# Mutating a minibinder against bacterial tryptophan–tRNA ligase

The target is bacterial tryptophan–tRNA ligase: MNSETVKKRIMSGMRPTGKLHLGHYFGVLTNWVALQSEYECFFSIADLHALTTKFNCTENLAQDVTDVALDWLSCGIDPQTSTIYLQSLVPETAELHLYLSMITPQNWVERDPTLKDMAKMLRGGEVCENIGTAKDKELSYGLFGYPVLQTADIMSFNAELVPVGKDQVAHLEIARDIIRRFNHIYGSNFNEPKEKLTKTPLLKGLDGQKMGKSYGNDIKI

The starting binder is: MEREIKEKADGEILYKFHYISPYDGDIIFLVIFRNKKGKKKALAIEFDEKGKEKRYTIRDLPDRYNR

Structure prediction before any mutation:
Amino acid sequence: MNSETVKKRIMSGMRPTGKLHLGHYFGVLTNWVALQSEYECFFSIADLHALTTKFNCTENLAQDVTDVALDWLSCGIDPQTSTIYLQSLVPETAELHLYLSMITPQNWVERDPTLKDMAKMLRGGEVCENIGTAKDKELSYGLFGYPVLQTADIMSFNAELVPVGKDQVAHLEIARDIIRRFNHIYGSNFNEPKEKLTKTPLLKGLDGQKMGKSYGNDIKI
Amino acid sequence: MEREIKEKADGEILYKFHYISPYDGDIIFLVIFRNKKGKKKALAIEFDEKGKEKRYTIRDLPDRYNR
Repeated sequence: MNSETVKKRIMSGMRPTGKLHLGHYFGVLTNWVALQSEYECFFSIADLHALTTKFNCTENLAQDVTDVALDWLSCGIDPQTSTIYLQSLVPETAELHLYLSMITPQNWVERDPTLKDMAKMLRGGEVCENIGTAKDKELSYGLFGYPVLQTADIMSFNAELVPVGKDQVAHLEIARDIIRRFNHIYGSNFNEPKEKLTKTPLLKGLDGQKMGKSYGNDIKI
Repeated sequence: MEREIKEKADGEILYKFHYISPYDGDIIFLVIFRNKKGKKKALAIEFDEKGKEKRYTIRDLPDRYNR
């Protein structure tokens, strides 16, 4: 557009899980609001990610999307300076996911601690020997591919930065590995995203795990 | 749809966008407006595929909401 707006692209997202809760969810949105002044921001309402774990609980999903959008606007996300989008309405994300799934080694996916955490969440915190691996017979193909879908989401807008907490740097390294392999095989030049370290673990907020477990005693909004 | 939006967003519309839900085909408008008392608010209003209003929600926005 013009050179006075040469800002790096930063992407983050949240699964649509209903109304805003105090604490870490609100802390995530406060951080996003601050990013809008420095970066070209892309904020994903991550409904496809929600389906990887809640494929059989979809009756409220349309309303959850609306509620999340309202929450973001209410907290100060400005749609005139930032892009707010529904993940499923960016068809390139699904197309990229499929292409990436063709080239991503299974053992790269199995290293992602987010995948193991989500597999545990589906089972109420239970742990079995093969949880989160290709041998996990209760793990859906879609959930196994969660790190690949996350990479596709980043690539859909060629993001340069992803806000993560210090404990989440490792799964962004997996995304960079996947992108590097894609670029090498197909001769493309997608950005390998770099972490923007935050005190609020934005990607764990997308998982919903900390919010659900941590806020048993928390004050509701 | 314009009439219903105007009725609910009583005041000055500052920003408006919409999307079509991939789950049920509903048309959702998200509207930022300033009411007649000067307070910024957000409206989410949902219409079916034929444009009939289904439901709406209004929430307050902080006045420090900078644009």

All structures here are computed models, and all binding outcomes are predicted from them rather than measured.

## Lysine in place of Arg59

Binder Arg59, on strand 4, rests against target Leu70 and forms a salt bridge with target Asp71. Lysine may render the binder far more potent than the starting design. It keeps both contacts and adds target Ser74, while binder Phe17 and Leu30 replace Leu61 against target Leu73. The shorter side chain may let the sheet settle better. This variant becomes the baseline, on which mutations are made until another improves on it.

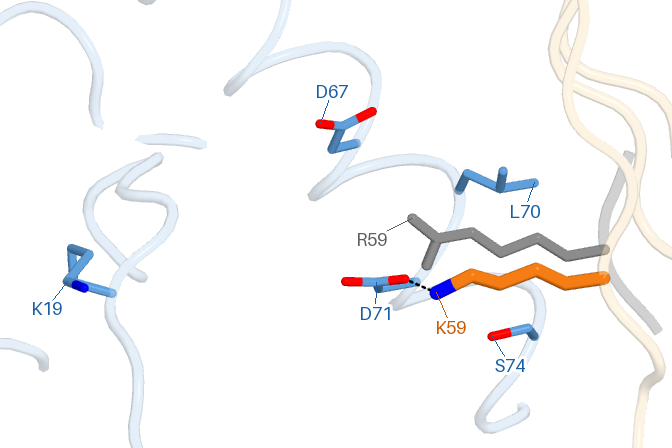
Lysine (orange) in place of Arg59 (gray), with target Lys19, Asp67, Leu70, Asp71 and Ser74 (blue). The close-ups each come from a single predicted structure, whose polar contacts are dashed; the discussion ignores those that don't recur across predictions.

## Threonine in place of Asp60

Binder Asp60, on strand 4, only grazes target Ser74. The mutation is a predicted loss for binding. Threonine finds no steady partner, and packing against target Thr66, Leu70 and Pro79 thins, suggesting that aspartate helps position the strand.

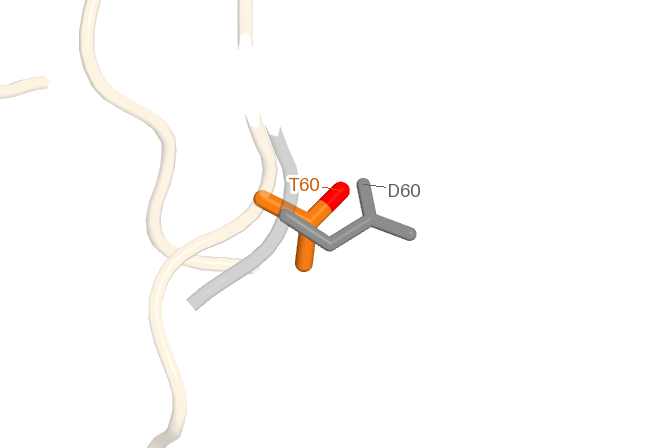
Threonine in place of Asp60, with no target residue near enough to show.

## Leucine in place of Ile20, aspartate in place of Arg55

Binder Ile20, on strand 1, brushes target Leu89; Arg55, on strand 4, hydrogen-bonds to target Gln63. The pair makes predicted binding much weaker. Leucine stays marginal, aspartate loses the bond, and binder Tyr19 releases target Val65 and Thr66. Reversing a charge near target Asp67 may be responsible, though neither mutation is tested alone.

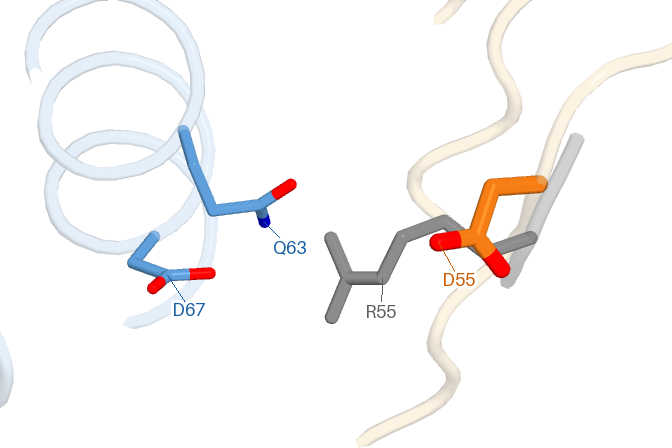
Aspartate in place of Arg55, with target Gln63 and Asp67.

## Arginine in place of Tyr19, phenylalanine in place of Leu43, isoleucine in place of Arg55

Binder Tyr19, on strand 1, lies against target Val65 and Leu89 and hydrogen-bonds to Thr66. Binder Leu43, on strand 3, skims target Leu70, and Arg55 bonds to target Gln63. These mutations may render the binder far less potent than the baseline. No reliable complex emerges, so the cause is uncertain, but arginine plausibly suits a hydrophobic patch poorly.

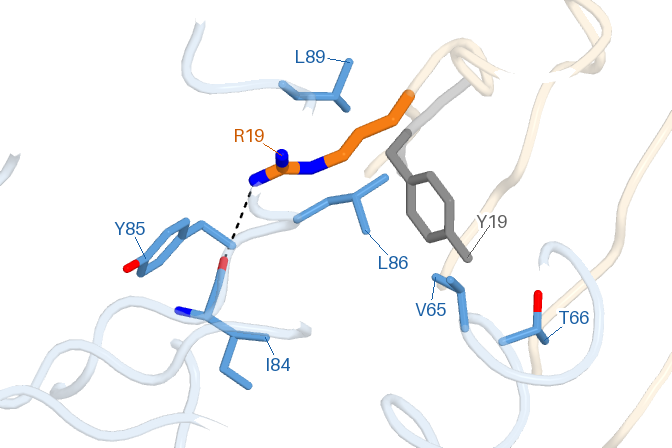
Arginine in place of Tyr19, with target Val65, Thr66, Leu86 and Leu89.

## Phenylalanine in place of Tyr23, asparagine in place of Arg55, methionine in place of Arg67

The binder's loop residue Tyr23 hydrogen-bonds to target Asp47 and touches Leu61 and Ala62. Binder Arg55 bonds to target Gln63, while Arg67 has no steady partner. The combination is a large predicted loss for binding. Its placement is uncertain, but removing the tyrosine hydroxyl and shortening residue 55 could cost both bonds.

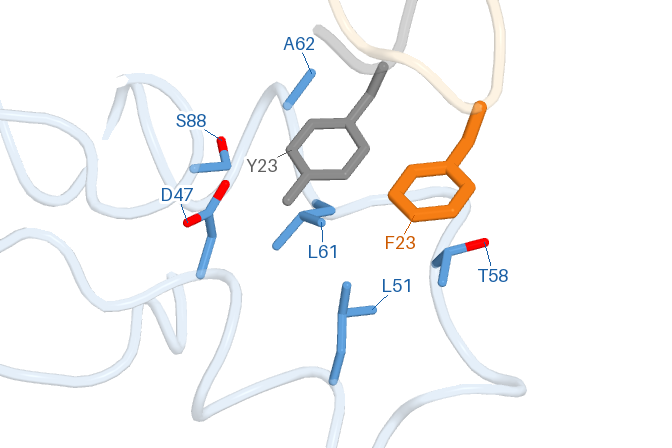
Phenylalanine in place of Tyr23, with target Asp47, Leu61 and Ala62.

## Alanine in place of Tyr15, tryptophan in place of Tyr19

On binder strand 1, Tyr15 covers target Pro79 and Gln80, and Tyr19 meets target Val65, Thr66 and Leu89. The mutations make predicted binding essentially no different, and the baseline stays. Alanine only grazes Gln80, and tryptophan keeps just Leu89. The larger ring may offset the losses, or those contacts may matter little.

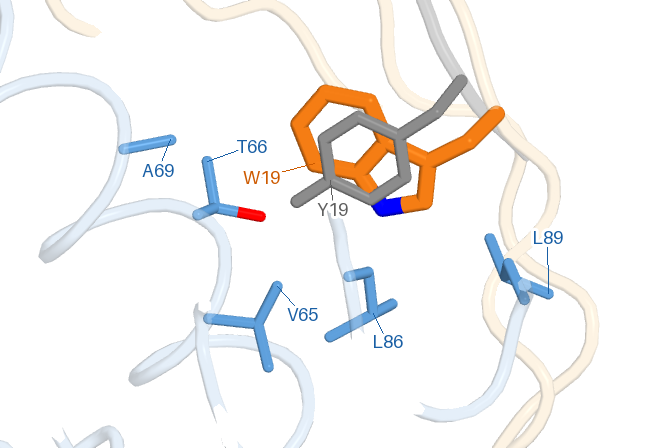
Tryptophan in place of Tyr19, with target Val65, Thr66, Leu86 and Leu89.

## Histidine in place of Tyr19

Binder Tyr19, the partner of target Val65, Thr66 and Leu89, now changes alone. Histidine may render the binder far less potent than the baseline. Like tryptophan, it keeps only Leu89, so the missing hydrogen bond cannot readily explain the result. A smaller, more polar ring probably covers this patch less well.

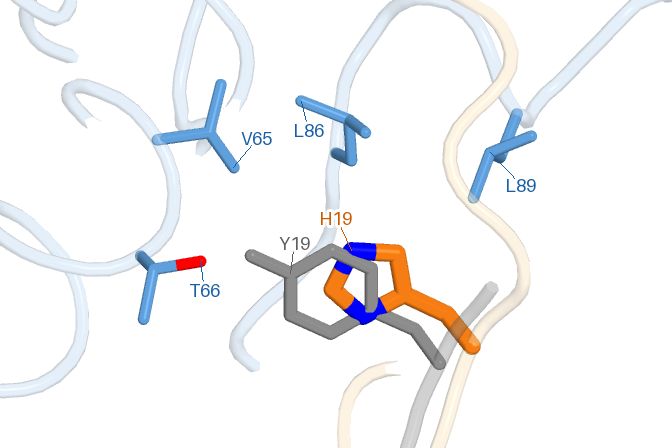
Histidine in place of Tyr19, with target Val65, Thr66, Leu86 and Leu89.

## Glutamine in place of Leu14, tyrosine in place of Asp24, aspartate in place of Leu43

Binder Leu14, on strand 1, has no steady target contact; loop residue Asp24 brushes target Ala62, and Leu43 skims target Leu70. The set is a large predicted loss for binding. No dependable complex shows why, but replacing two strand leucines with polar residues may destabilize the fold.

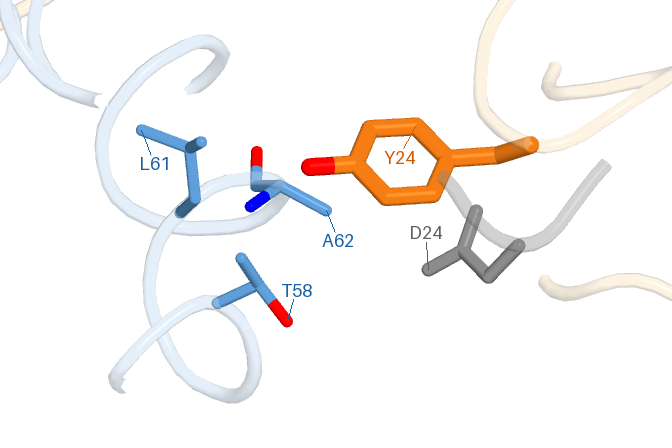
Tyrosine in place of Asp24, overlaid on the baseline pose, with target Thr58, Leu61 and Ala62.

## Glutamate in place of Leu43, glutamine in place of Asp60

Binder Leu43 and Asp60 scarcely reach target Leu70 and Ser74, respectively. The mutations make predicted binding much weaker, and the binder cannot be placed reliably. Both original residues may support the binder's shape more than they grip the target.

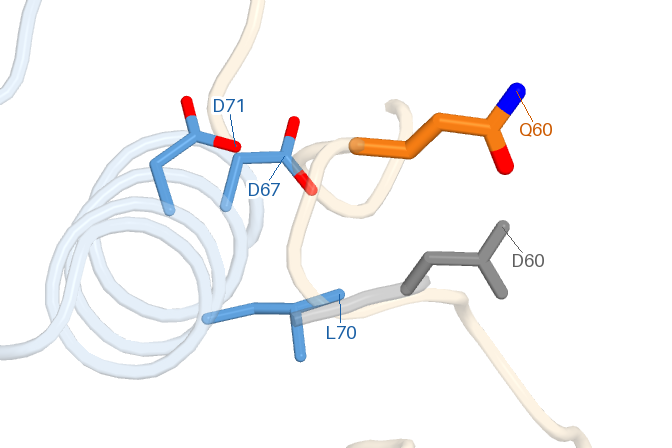
Glutamine in place of Asp60, overlaid on the baseline pose, with target Asp67, Leu70 and Asp71.

## Valine in place of Ile28, tyrosine in place of Pro62

Binder Ile28, on strand 2, lightly touches target Thr66, as loop residue Pro62 does target Ser74. The pair may render the binder more potent than the baseline. Valine remains peripheral, but Tyr62 forms a backbone-to-backbone hydrogen bond with Ser74, perhaps because removing proline frees the loop and supplies an amide hydrogen. Binder Glu46 also bonds to target Thr66, and Ile32 reaches target Leu73. Both mutations enter the baseline, their contributions unresolved.

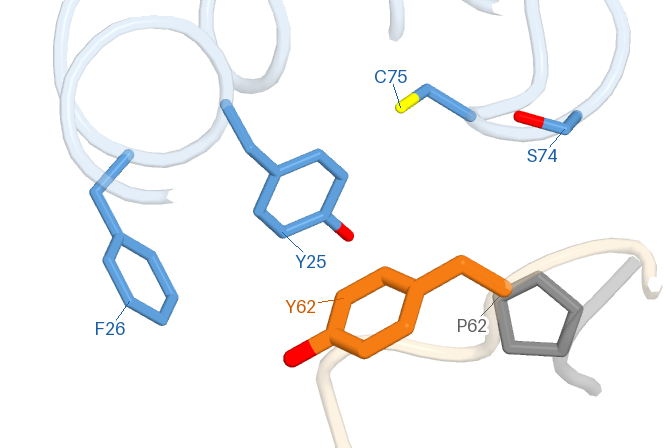
Tyrosine in place of Pro62, with target Tyr25, Phe26, Ser74 and Cys75.

## Phenylalanine in place of Leu30, glutamate in place of Thr57, tyrosine in place of Leu61

Binder Leu30, on strand 2, sits against the target helix at Ala69, Leu70 and Leu73. Binder Thr57, on strand 4, meets Leu70, and loop residue Leu61 meets target Ser74. The trio is a predicted gain for binding.

Phe30 adds target Thr66, and Tyr61 adds target Leu73. Glu57 keeps Leu70 and forms a salt bridge with target Lys19, although it approaches the like-charged target Asp67. Together these gains seem to outweigh contacts lost by binder Tyr19 and Ile32. All three mutations join the baseline.

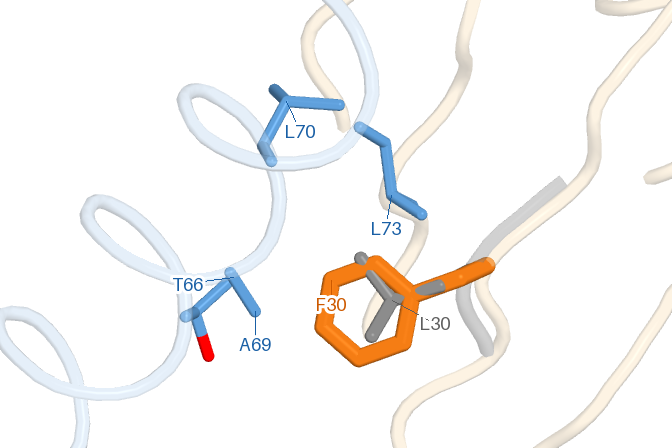
Phenylalanine in place of Leu30, with target Thr66, Ala69, Leu70 and Leu73.

## Valine in place of Pro22, tyrosine in place of Lys59

The binder's loop residue Pro22 nestles against target Leu86 and Leu89, while Lys59 engages target Leu70 and Asp71. The mutations make predicted binding much weaker. No trustworthy pose results, but tyrosine cannot form the salt bridge, and valine may loosen the loop.

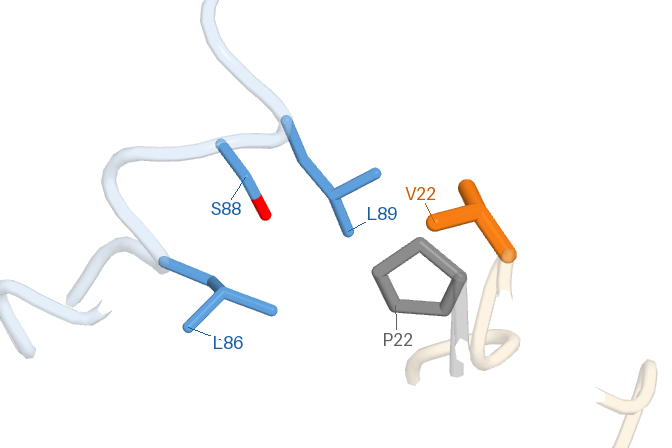
Valine in place of Pro22, overlaid on the baseline pose, with target Leu86, Ser88 and Leu89.

## Methionine in place of Ala42

Binder Ala42, on strand 3, just reaches target Leu70 and Leu73. Methionine may render the binder far less potent than the baseline. It packs against both leucines, and binder Tyr19 regains contacts, but Glu46 loses its bond to target Thr66 and Tyr61 leaves target Ser74. The added bulk may wedge the surfaces out of alignment.

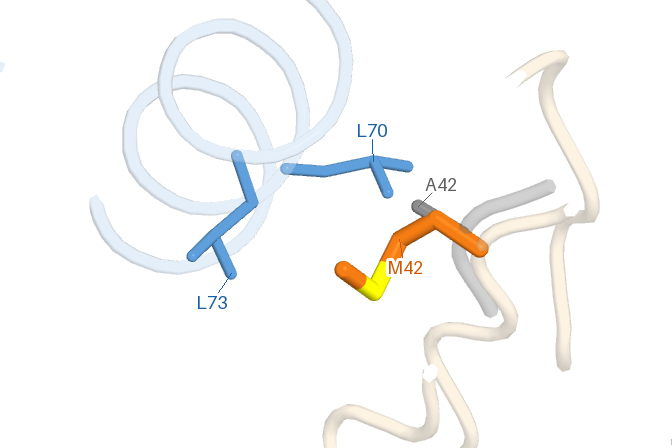
Methionine in place of Ala42, with target Leu70 and Leu73.

## Valine in place of Ile32, glutamate in place of Tyr62

Binder Ile32, on strand 2, touches target Pro79, and Tyr62 bonds to the backbone of target Ser74. The pair is a predicted loss for binding. Both interactions disappear, despite new packing nearby. Valine may be too short, and simply avoiding proline at position 62 appears insufficient to secure the bond.

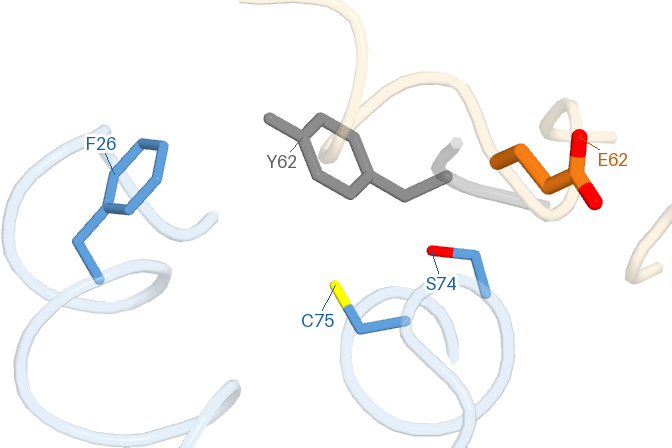
Glutamate in place of Tyr62, with target Phe26, Ser74 and Cys75.

## Glutamate in place of Ala42, asparagine in place of Glu46

On binder strand 3, Ala42 grazes target Leu70 and Leu73, and Glu46 hydrogen-bonds to target Thr66. The mutations make predicted binding much weaker. The complex is poorly defined, but a charge facing leucines and a shortened hydrogen-bonding side chain are both plausible causes.

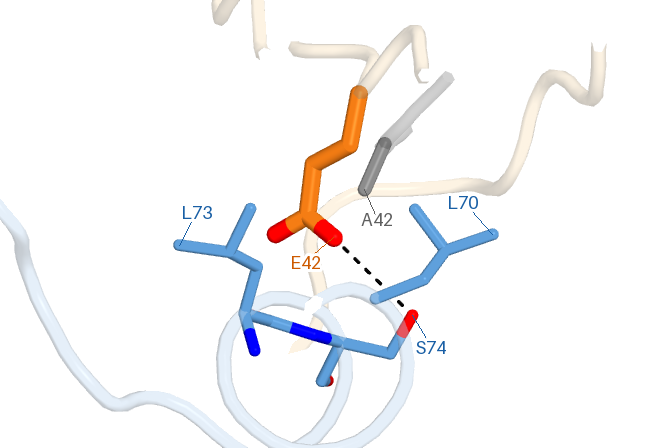
Glutamate in place of Ala42, with target Leu70, Leu73 and Ser74.

## Valine in place of Pro22, alanine in place of Asp60

Binder Pro22 contacts target Leu86 and Leu89, and Asp60 brushes target Ser74. These mutations may render the binder less potent than the baseline. Valine only skims target Ser88 and Leu89, while alanine stays marginal. Lost proline packing is a likely contributor, though replacing Asp60 may also cost something, as it does with threonine.

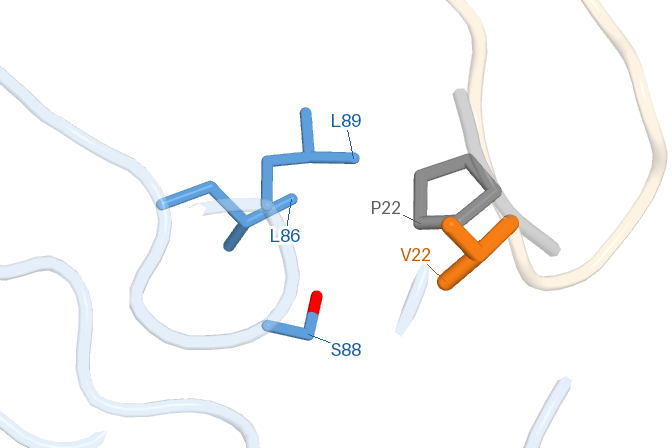
Valine in place of Pro22, with target Leu86, Ser88 and Leu89.

## The resulting design

The best design carries Val28, Phe30, Glu57, Lys59, Tyr61 and Tyr62. Its interface is modelled with confidence, and it is predicted to bind far better than the start.

Its sequence is: MEREIKEKADGEILYKFHYISPYDGDIVFFVIFRNKKGKKKALAIEFDEKGKEKRYEIKDYYDRYNR

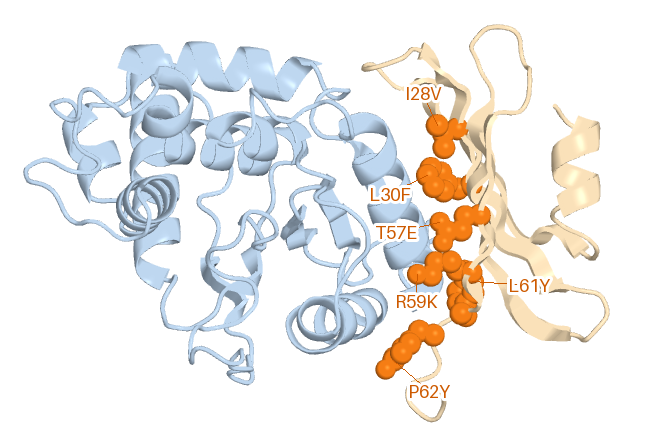
The final complex, with the target pale blue, the binder pale orange and mutated side chains as orange spheres.

## What this target wants from a binder

The predictions favor hydrophobic coverage of the target helix around Leu70 and Leu73, using aromatic rings at binder positions 17, 30 and 61 and small alanines at 42 and 44. Binder Pro22 and a large aromatic at 19 suit the patch at target Leu86 and Leu89. Binder Ile32 and the apparently more dispensable Tyr15 cover target Pro79.

Around this core, the favored polar pairings, binder first, are Lys59 with Asp71, Tyr23 with Asp47, Glu46 with Thr66, Arg55 with Gln63, Glu57 with Lys19, and the Tyr62 backbone with Ser74. Only lysine at 59 shows its benefit as a single mutation.

The predictions disfavor bulk at binder position 42, histidine at 19 and threonine at 60. Combined mutations also caution against replacing binder Pro22, Leu43 or Arg55, even though Leu43 hardly meets the target.